# Side-chain substitutions in a minibinder for a DinB family protein

The target is a DinB family protein from Chitinophagaceae: MDHANKRTFLLGQFVPLLQQIPSDTLPHWGKMTLQQMTEHFSDYVRLAAGKIVPKEMVTPPSQLPQMLAFLESEKPFRENTPNPLMPEVPAPVRNRSIAEAFAELQGALDQFDATFAANPHLTTLNPFFGDLNFQQNVQLLYKHATHHLRQFGVTIG

The starting design is a 65-residue minibinder: DEEDEERVRELISEIRQFNSPSAEIMLDMFGEVFSSNESFTIEDRIEFLKRMLRVLEHERERERQ

The target site combines helical residues, including His40, Tyr44, Met67 and His144, with loops carrying Glu56, Val58, Arg78, Met86 and Phe128. The binder meets it mostly through its second and third helices and the loop between them.

Every structure and binding outcome here comes from computation, with nothing measured in a lab. Each variant changes the binder and is compared with the reference, meaning the best design so far, initially the starting one.

## 1. Glutamate 32 to tyrosine, phenylalanine 40 to methionine

Predicted binding is about the same. Tyr32 gives up a hydrogen bond to target His144 but lies against that residue and neighboring His147 and His148. In the binder's loop, Met40 only grazes the Gln66 and Met67 that phenylalanine covered. A gain may be offsetting a loss, and the reference stays.

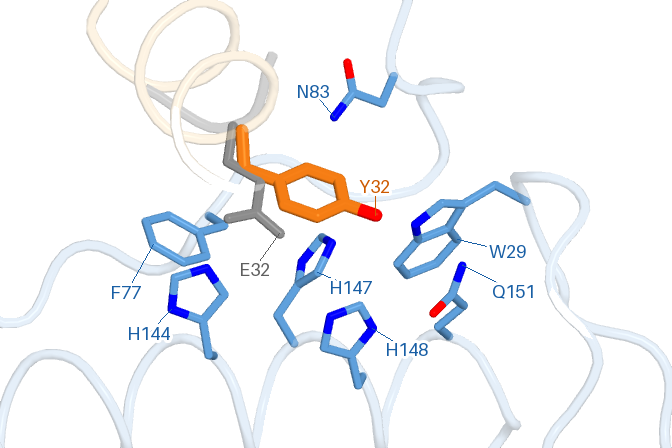
Glutamate 32 to tyrosine near target Phe77, His144 and His148, with the old side chain gray, the new one orange and target residues blue. Dashes in these pictures mark polar contacts in a single prediction; the description keeps to bonds found in a majority of the models.

## 2. Glutamate 32 to glutamine, methionine 52 to proline

This variant is predicted to bind far worse, and its placement is too uncertain to read contacts from. Proline removes the methionine that touched target Val58 and Phe128, and probably disrupts helix 3. Glutamine also removes a charge beside target His144, so either could contribute.

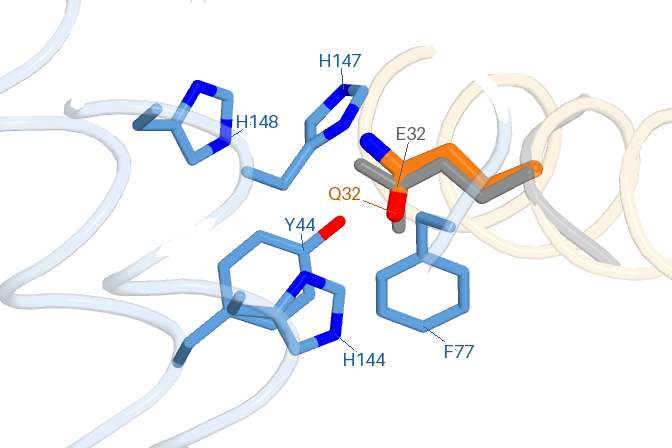
Glutamate 32 to glutamine, with target Tyr44, Phe77 and His144.

## 3. Glutamate 47 to leucine

No real change in binding is expected. Leucine in helix 3 rests against target Pro60, which glutamate only brushed. That extra nonpolar contact apparently adds little, and it is not kept.

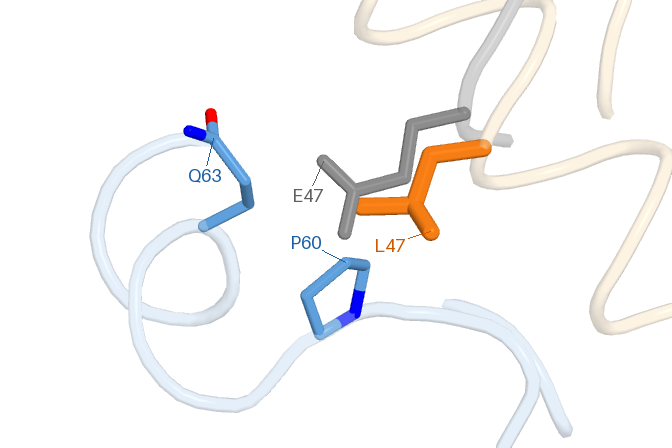
Glutamate 47 to leucine beside target Pro60 and Gln63.

## 4. Phenylalanine 30 to lysine, methionine 52 to phenylalanine

The pair is expected to hurt, and no reliable bound structure emerges. Both original residues touched target Phe128. Lysine would bring a charge to that greasy patch, while a rigid ring may not fit where methionine did.

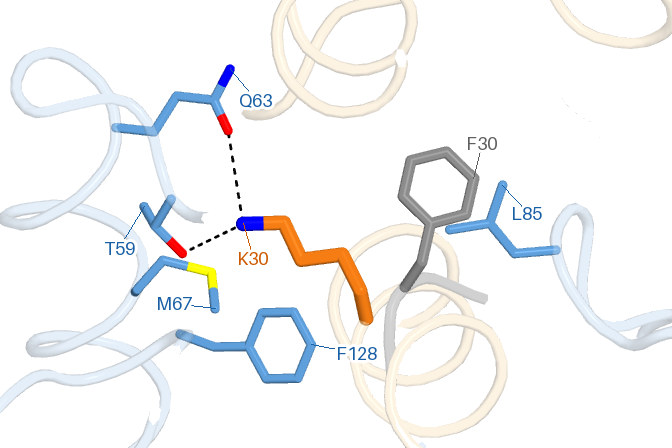
Phenylalanine 30 to lysine, with target Met67, Leu85 and Phe128.

## 5. Arginine 16 to valine, methionine 26 to arginine

Binding is predicted to be worse, again without a trustworthy pose. Valine cannot form Arg16's salt bridge to target Glu88, and Arg26 puts a charge where methionine met target Val58 and Phe128. Both are plausible costs.

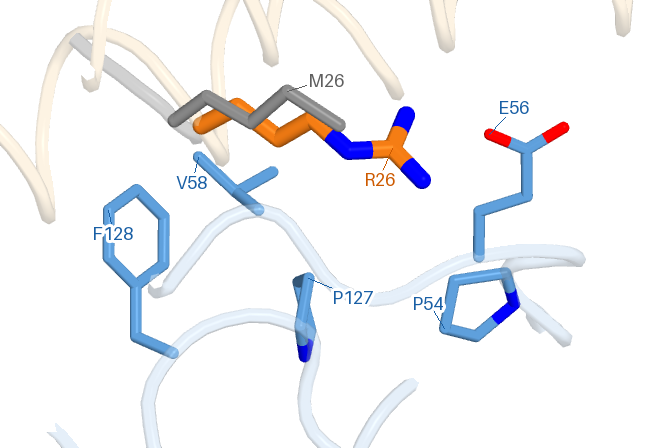
Methionine 26 to arginine near target Val58, Pro127 and Phe128.

## 6. Glutamate 24 to arginine

This one is predicted to bind better and becomes the reference. Glu24 in helix 2 had no stable partner. Arginine reaches a target loop, hydrogen bonding to the backbone of Val89 and Pro90 and lying against Ala91. The likely advantage is that arginine can donate hydrogen bonds to backbone carbonyls, which glutamate cannot.

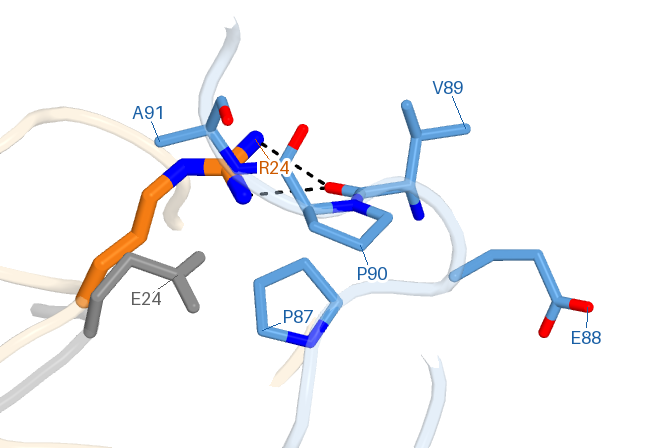
Glutamate 24 to arginine beside target Val89, Pro90 and Ala91.

## 7. Aspartate 28 to glutamate, arginine 51 to lysine

The prediction hardly moves, so neither is adopted. Glu28 stays against target His40 and Met86 but loses the hydrogen bonds to His40 and Tyr44. Lys51 still touches target Val58, without arginine's backbone hydrogen bond or its Pro60 contact. Both substitutions preserve charge, which may be why they are tolerated.

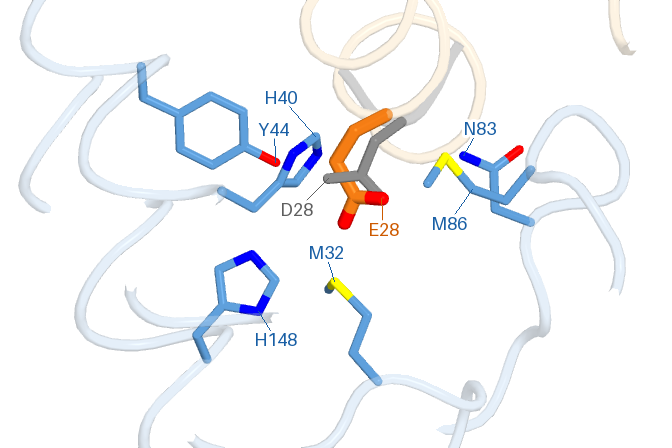
Aspartate 28 to glutamate, with target His40, Tyr44 and Met86.

## 8. Isoleucine 25 to methionine, valine 55 to leucine

Together these are expected to help, and both enter the reference. Isoleucine touched target Asp43, whereas Met25 also reaches Tyr44, Leu47 and Ile52. In helix 3, Leu55 keeps target Glu56 and Val58 and adds Pro54 and Pro127. Longer nonpolar side chains seem to fill the space more fully, though the credit cannot be divided.

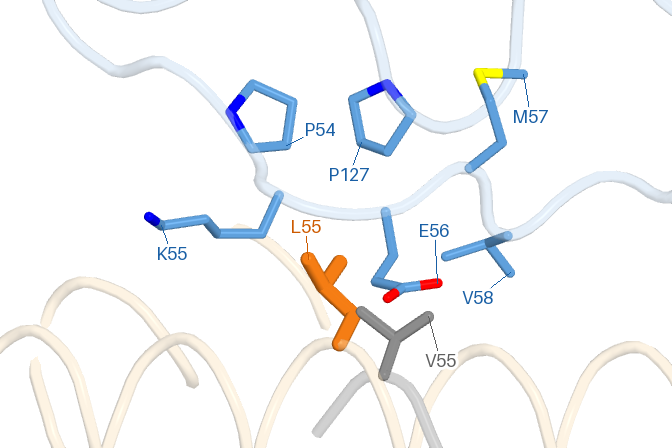
Valine 55 to leucine among target Pro54, Glu56, Val58 and Pro127.

## 9. Glutamate 38 to alanine, serine 39 to valine

Modelled binding is essentially level, leaving the reference unchanged. The binder's loop loses Glu38's salt bridge to target Arg78 and Ser39's hydrogen bond to target Gln66. Such polar pairs may be worth little when water can readily replace either partner.

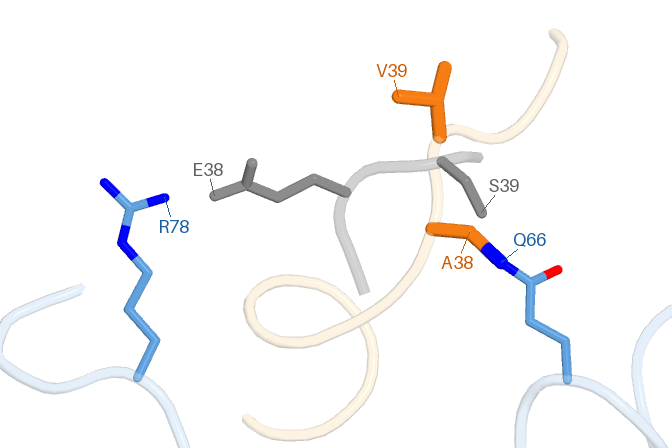
Glutamate 38 to alanine and serine 39 to valine, with target Gln66 and Arg78.

## 10. Aspartate 28 to histidine

The variant is predicted to bind worse. His28 still hydrogen bonds to target His40 but loses Tyr44 and Met86, and the binder's first helix shifts its contacts around target Leu85. Since Glu28 was tolerated without either hydrogen bond, the missing negative charge or the ring's bulk is a likelier cause.

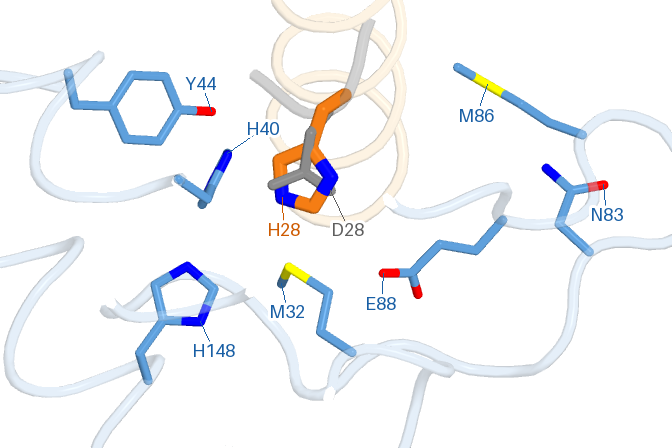
Aspartate 28 to histidine near target His40, Tyr44 and Met86.

## 11. Isoleucine 15 to alanine, histidine 58 to arginine

These substitutions are expected to hurt. Ala15 in helix 1 scarcely reaches target Leu85, which isoleucine covered. Arg58 forms a salt bridge with target Glu56, but histidine's contact with target Lys55 disappears, as does binder Arg54's own bridge to Glu56.

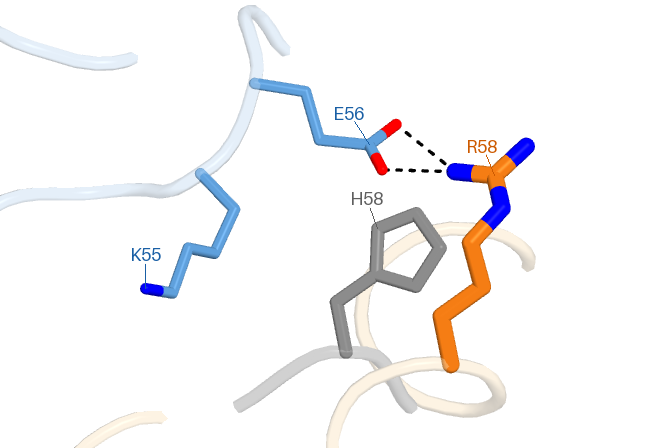
Histidine 58 to arginine, with target Lys55 and Glu56.

## 12. Histidine 58 to arginine

Alone, this substitution is also predicted to bind worse. Arg58 again pairs with target Glu56 while binder Arg54 loses its bridge, and the target Lys55 contact goes too. The new salt bridge may simply displace an existing one while adding positive charge near a lysine.

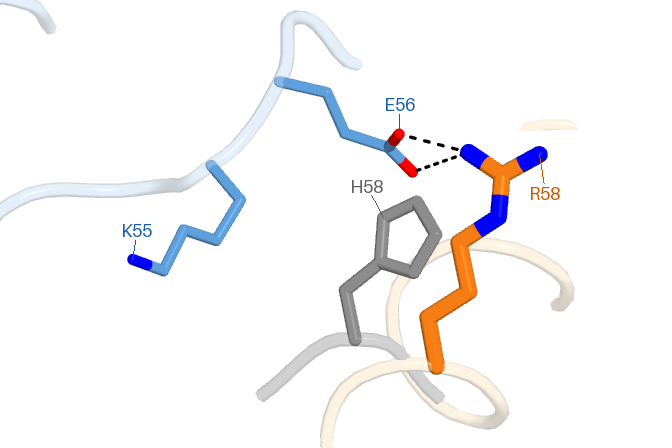
Histidine 58 to arginine beside target Lys55 and Glu56.

## 13. Asparagine 19 to aspartate, aspartate 28 to asparagine

Worse binding is predicted. Binder position 19 loses only a faint contact with target Pro87. Asn28 remains against target His40 but no longer hydrogen bonds to it or to Tyr44. Asparagine is about aspartate's size, so this fits a preference for negative charge at 28, although Asp19 may contribute.

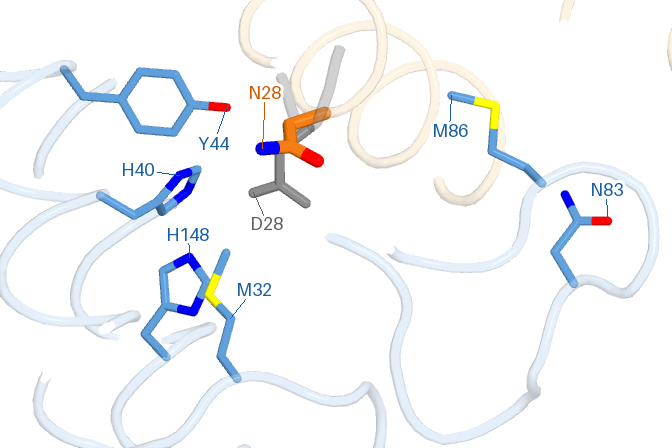
Aspartate 28 to asparagine, with target His40, Tyr44 and Met86.

## 14. Arginine 16 to leucine, glutamate 32 to asparagine

This combination is expected to hurt. In the reference, Arg16 hydrogen bonds to the backbone of target Pro84 and Met86, whereas leucine merely touches Pro87. Asn32 keeps target Phe77 but loses glutamate's hydrogen bonds to Tyr44, His144 and His148. It may be too short to bond there and too small to compensate as tyrosine might.

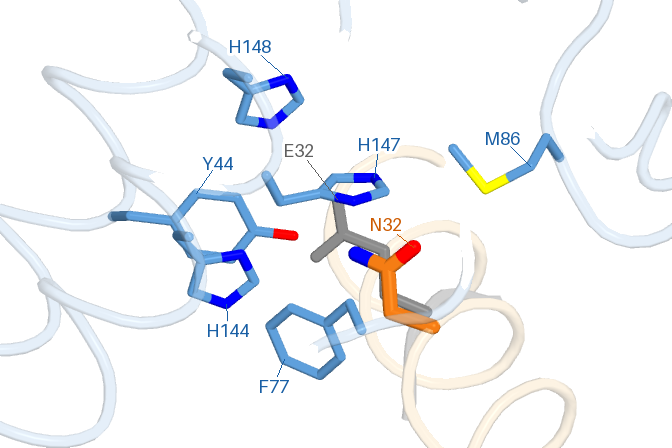
Glutamate 32 to asparagine among target Tyr44, Phe77, His144 and His148.

## 15. Arginine 16 to alanine

The smaller side chain is predicted to bind worse. Alanine loses the backbone hydrogen bonds to target Pro84 and Met86 and hardly reaches Leu85. This isolates position 16 and, consistent with the valine and leucine variants, suggests that the target loop favors a long hydrogen bond donor.

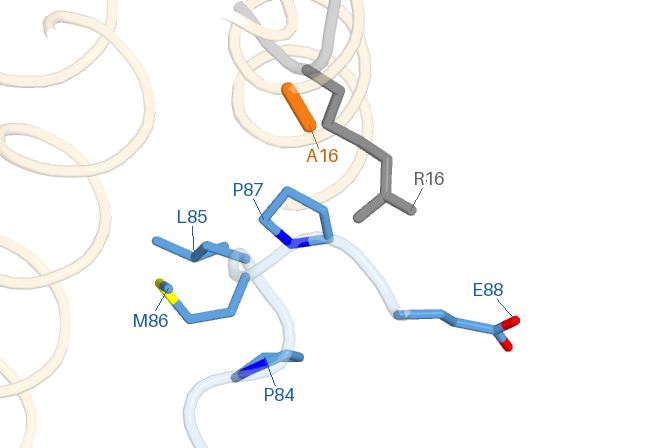
Arginine 16 to alanine beside target Pro84, Leu85 and Met86.

## 16. Glutamate 38 to aspartate, arginine 51 to glutamine

Predicted binding is far worse. Asp38 retains the salt bridge to target Arg78, and Gln51 retains the backbone hydrogen bond to target Met57, though it loses Pro60. These small changes do not explain so large a drop. With Lys51 and Ala38 tolerated earlier, the lost positive charge at 51 is one suspect. Binder Asp28 also ends up near the like-charged target Glu88.

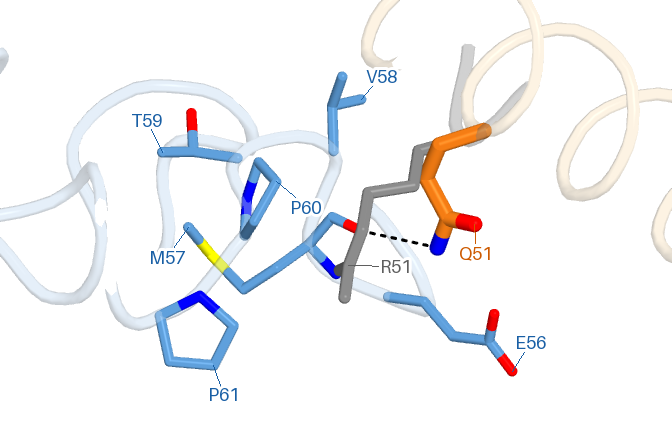
Arginine 51 to glutamine, with target Met57, Val58 and Pro60.

## 17. Methionine 29 to tyrosine, leucine 55 to lysine

The pair is expected to hurt badly. Tyr29 trades target Leu47 for Phe129 and a hydrogen bond to Asn126, but its ring may crowd a space that suited flexible methionine. Lys55 keeps only target Glu56, abandoning the nonpolar Pro54, Val58 and Pro127. Either could drive the loss.

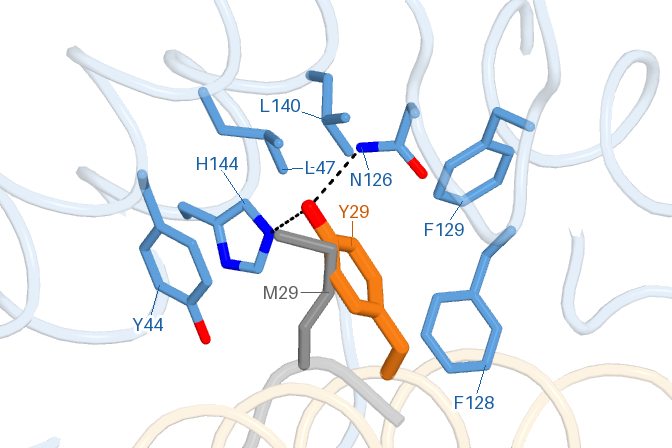
Methionine 29 to tyrosine among target Tyr44, Asn126, Phe128 and Phe129.

## 18. Asparagine 37 to methionine, leucine 55 to isoleucine

This variant is predicted to bind better and takes over as the reference. Asparagine in the binder's loop only skimmed the target, while Met37 settles against Gln66, Met67 and Phe70. Ile55 keeps target Glu56 and Val58 but gives up Pro54 and Pro127. The contacts point toward methionine covering a largely hydrophobic patch, though neither substitution is tested alone.

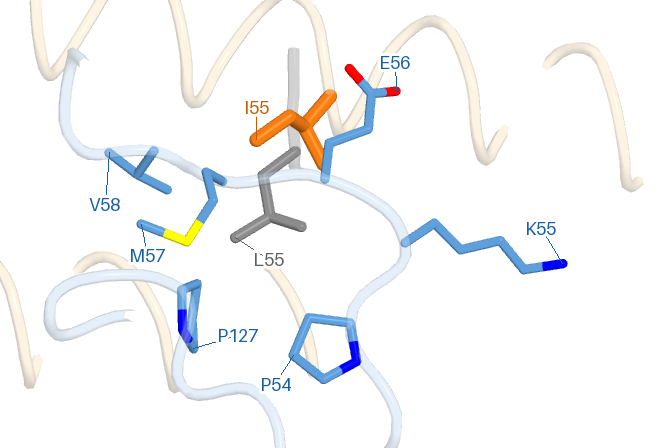
Leucine 55 to isoleucine near target Pro54, Glu56, Val58 and Pro127.

## 19. Serine 13 to arginine

The substitution is predicted to bind far worse. Neither side chain makes a lasting target contact, so no direct interaction explains it. Helix 1 does rearrange its contacts, with binder Glu5 and Arg9 leaving target Leu85, which hints at an indirect effect.

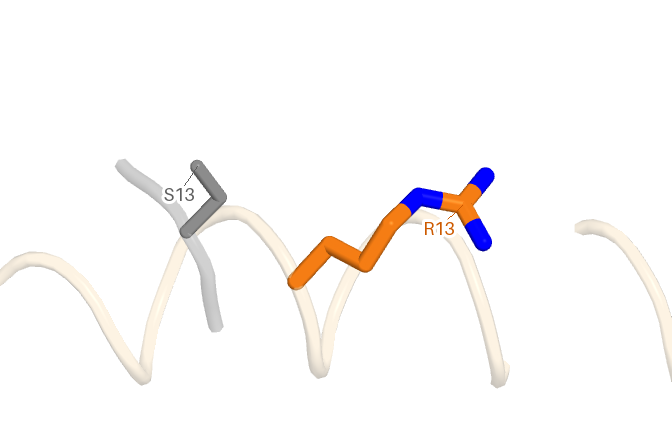
Serine 13 to arginine, with no target residue near enough to draw.

## The final design

The best design overall is variant 18: DEEDEERVRELISEIRQFNSPSARMMLDMFGEVFSSMESFTIEDRIEFLKRMLRILEHERERERQ

It differs from the start by glutamate 24 to arginine, isoleucine 25 to methionine, asparagine 37 to methionine and valine 55 to isoleucine. It is predicted to bind far better than the starting design, with a confidently modelled interface.

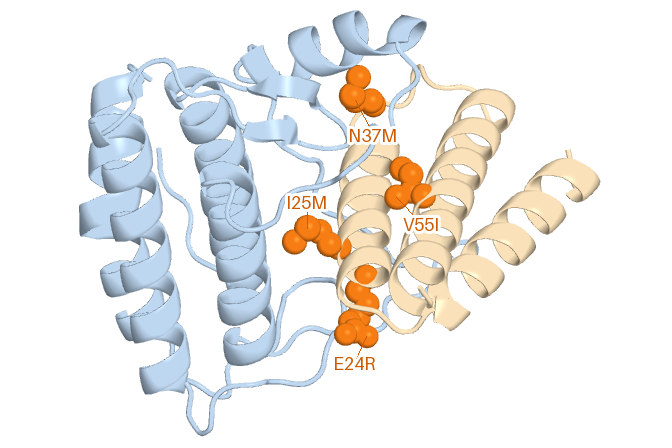
The final complex, with the target pale blue, the binder pale orange and the side chains that differ from the start as orange spheres.

## What this target wants from a binder

The predictions favor nonpolar coverage through the middle of the interface. Binder Met25 and Met29 meet target Tyr44, while Phe30, Phe48 and Met52 gather around target Val58 and Phe128. Met37 covers target Met67 and Phe70, and leucine or isoleucine suits binder position 55. Much of this evidence comes from paired substitutions, and Phe48 is never varied.

Among the binder's polar positions, the clearest predicted preferences are arginine at 16 and 24, where it can reach target loop backbone, and histidine over arginine at 58. An acidic residue at 28, facing target His40, and a basic one at 51 also appear favored. Glu32 suits the target's Tyr44 and His144, though tyrosine may serve too. The polar loop contacts at 38 and 39 look dispensable.

The predictions argue against putting charges on the hydrophobic patches, proline in helix 3 or arginine at binder position 13. They also warn against judging a substitution by one new salt bridge or hydrogen bond without checking what it displaces.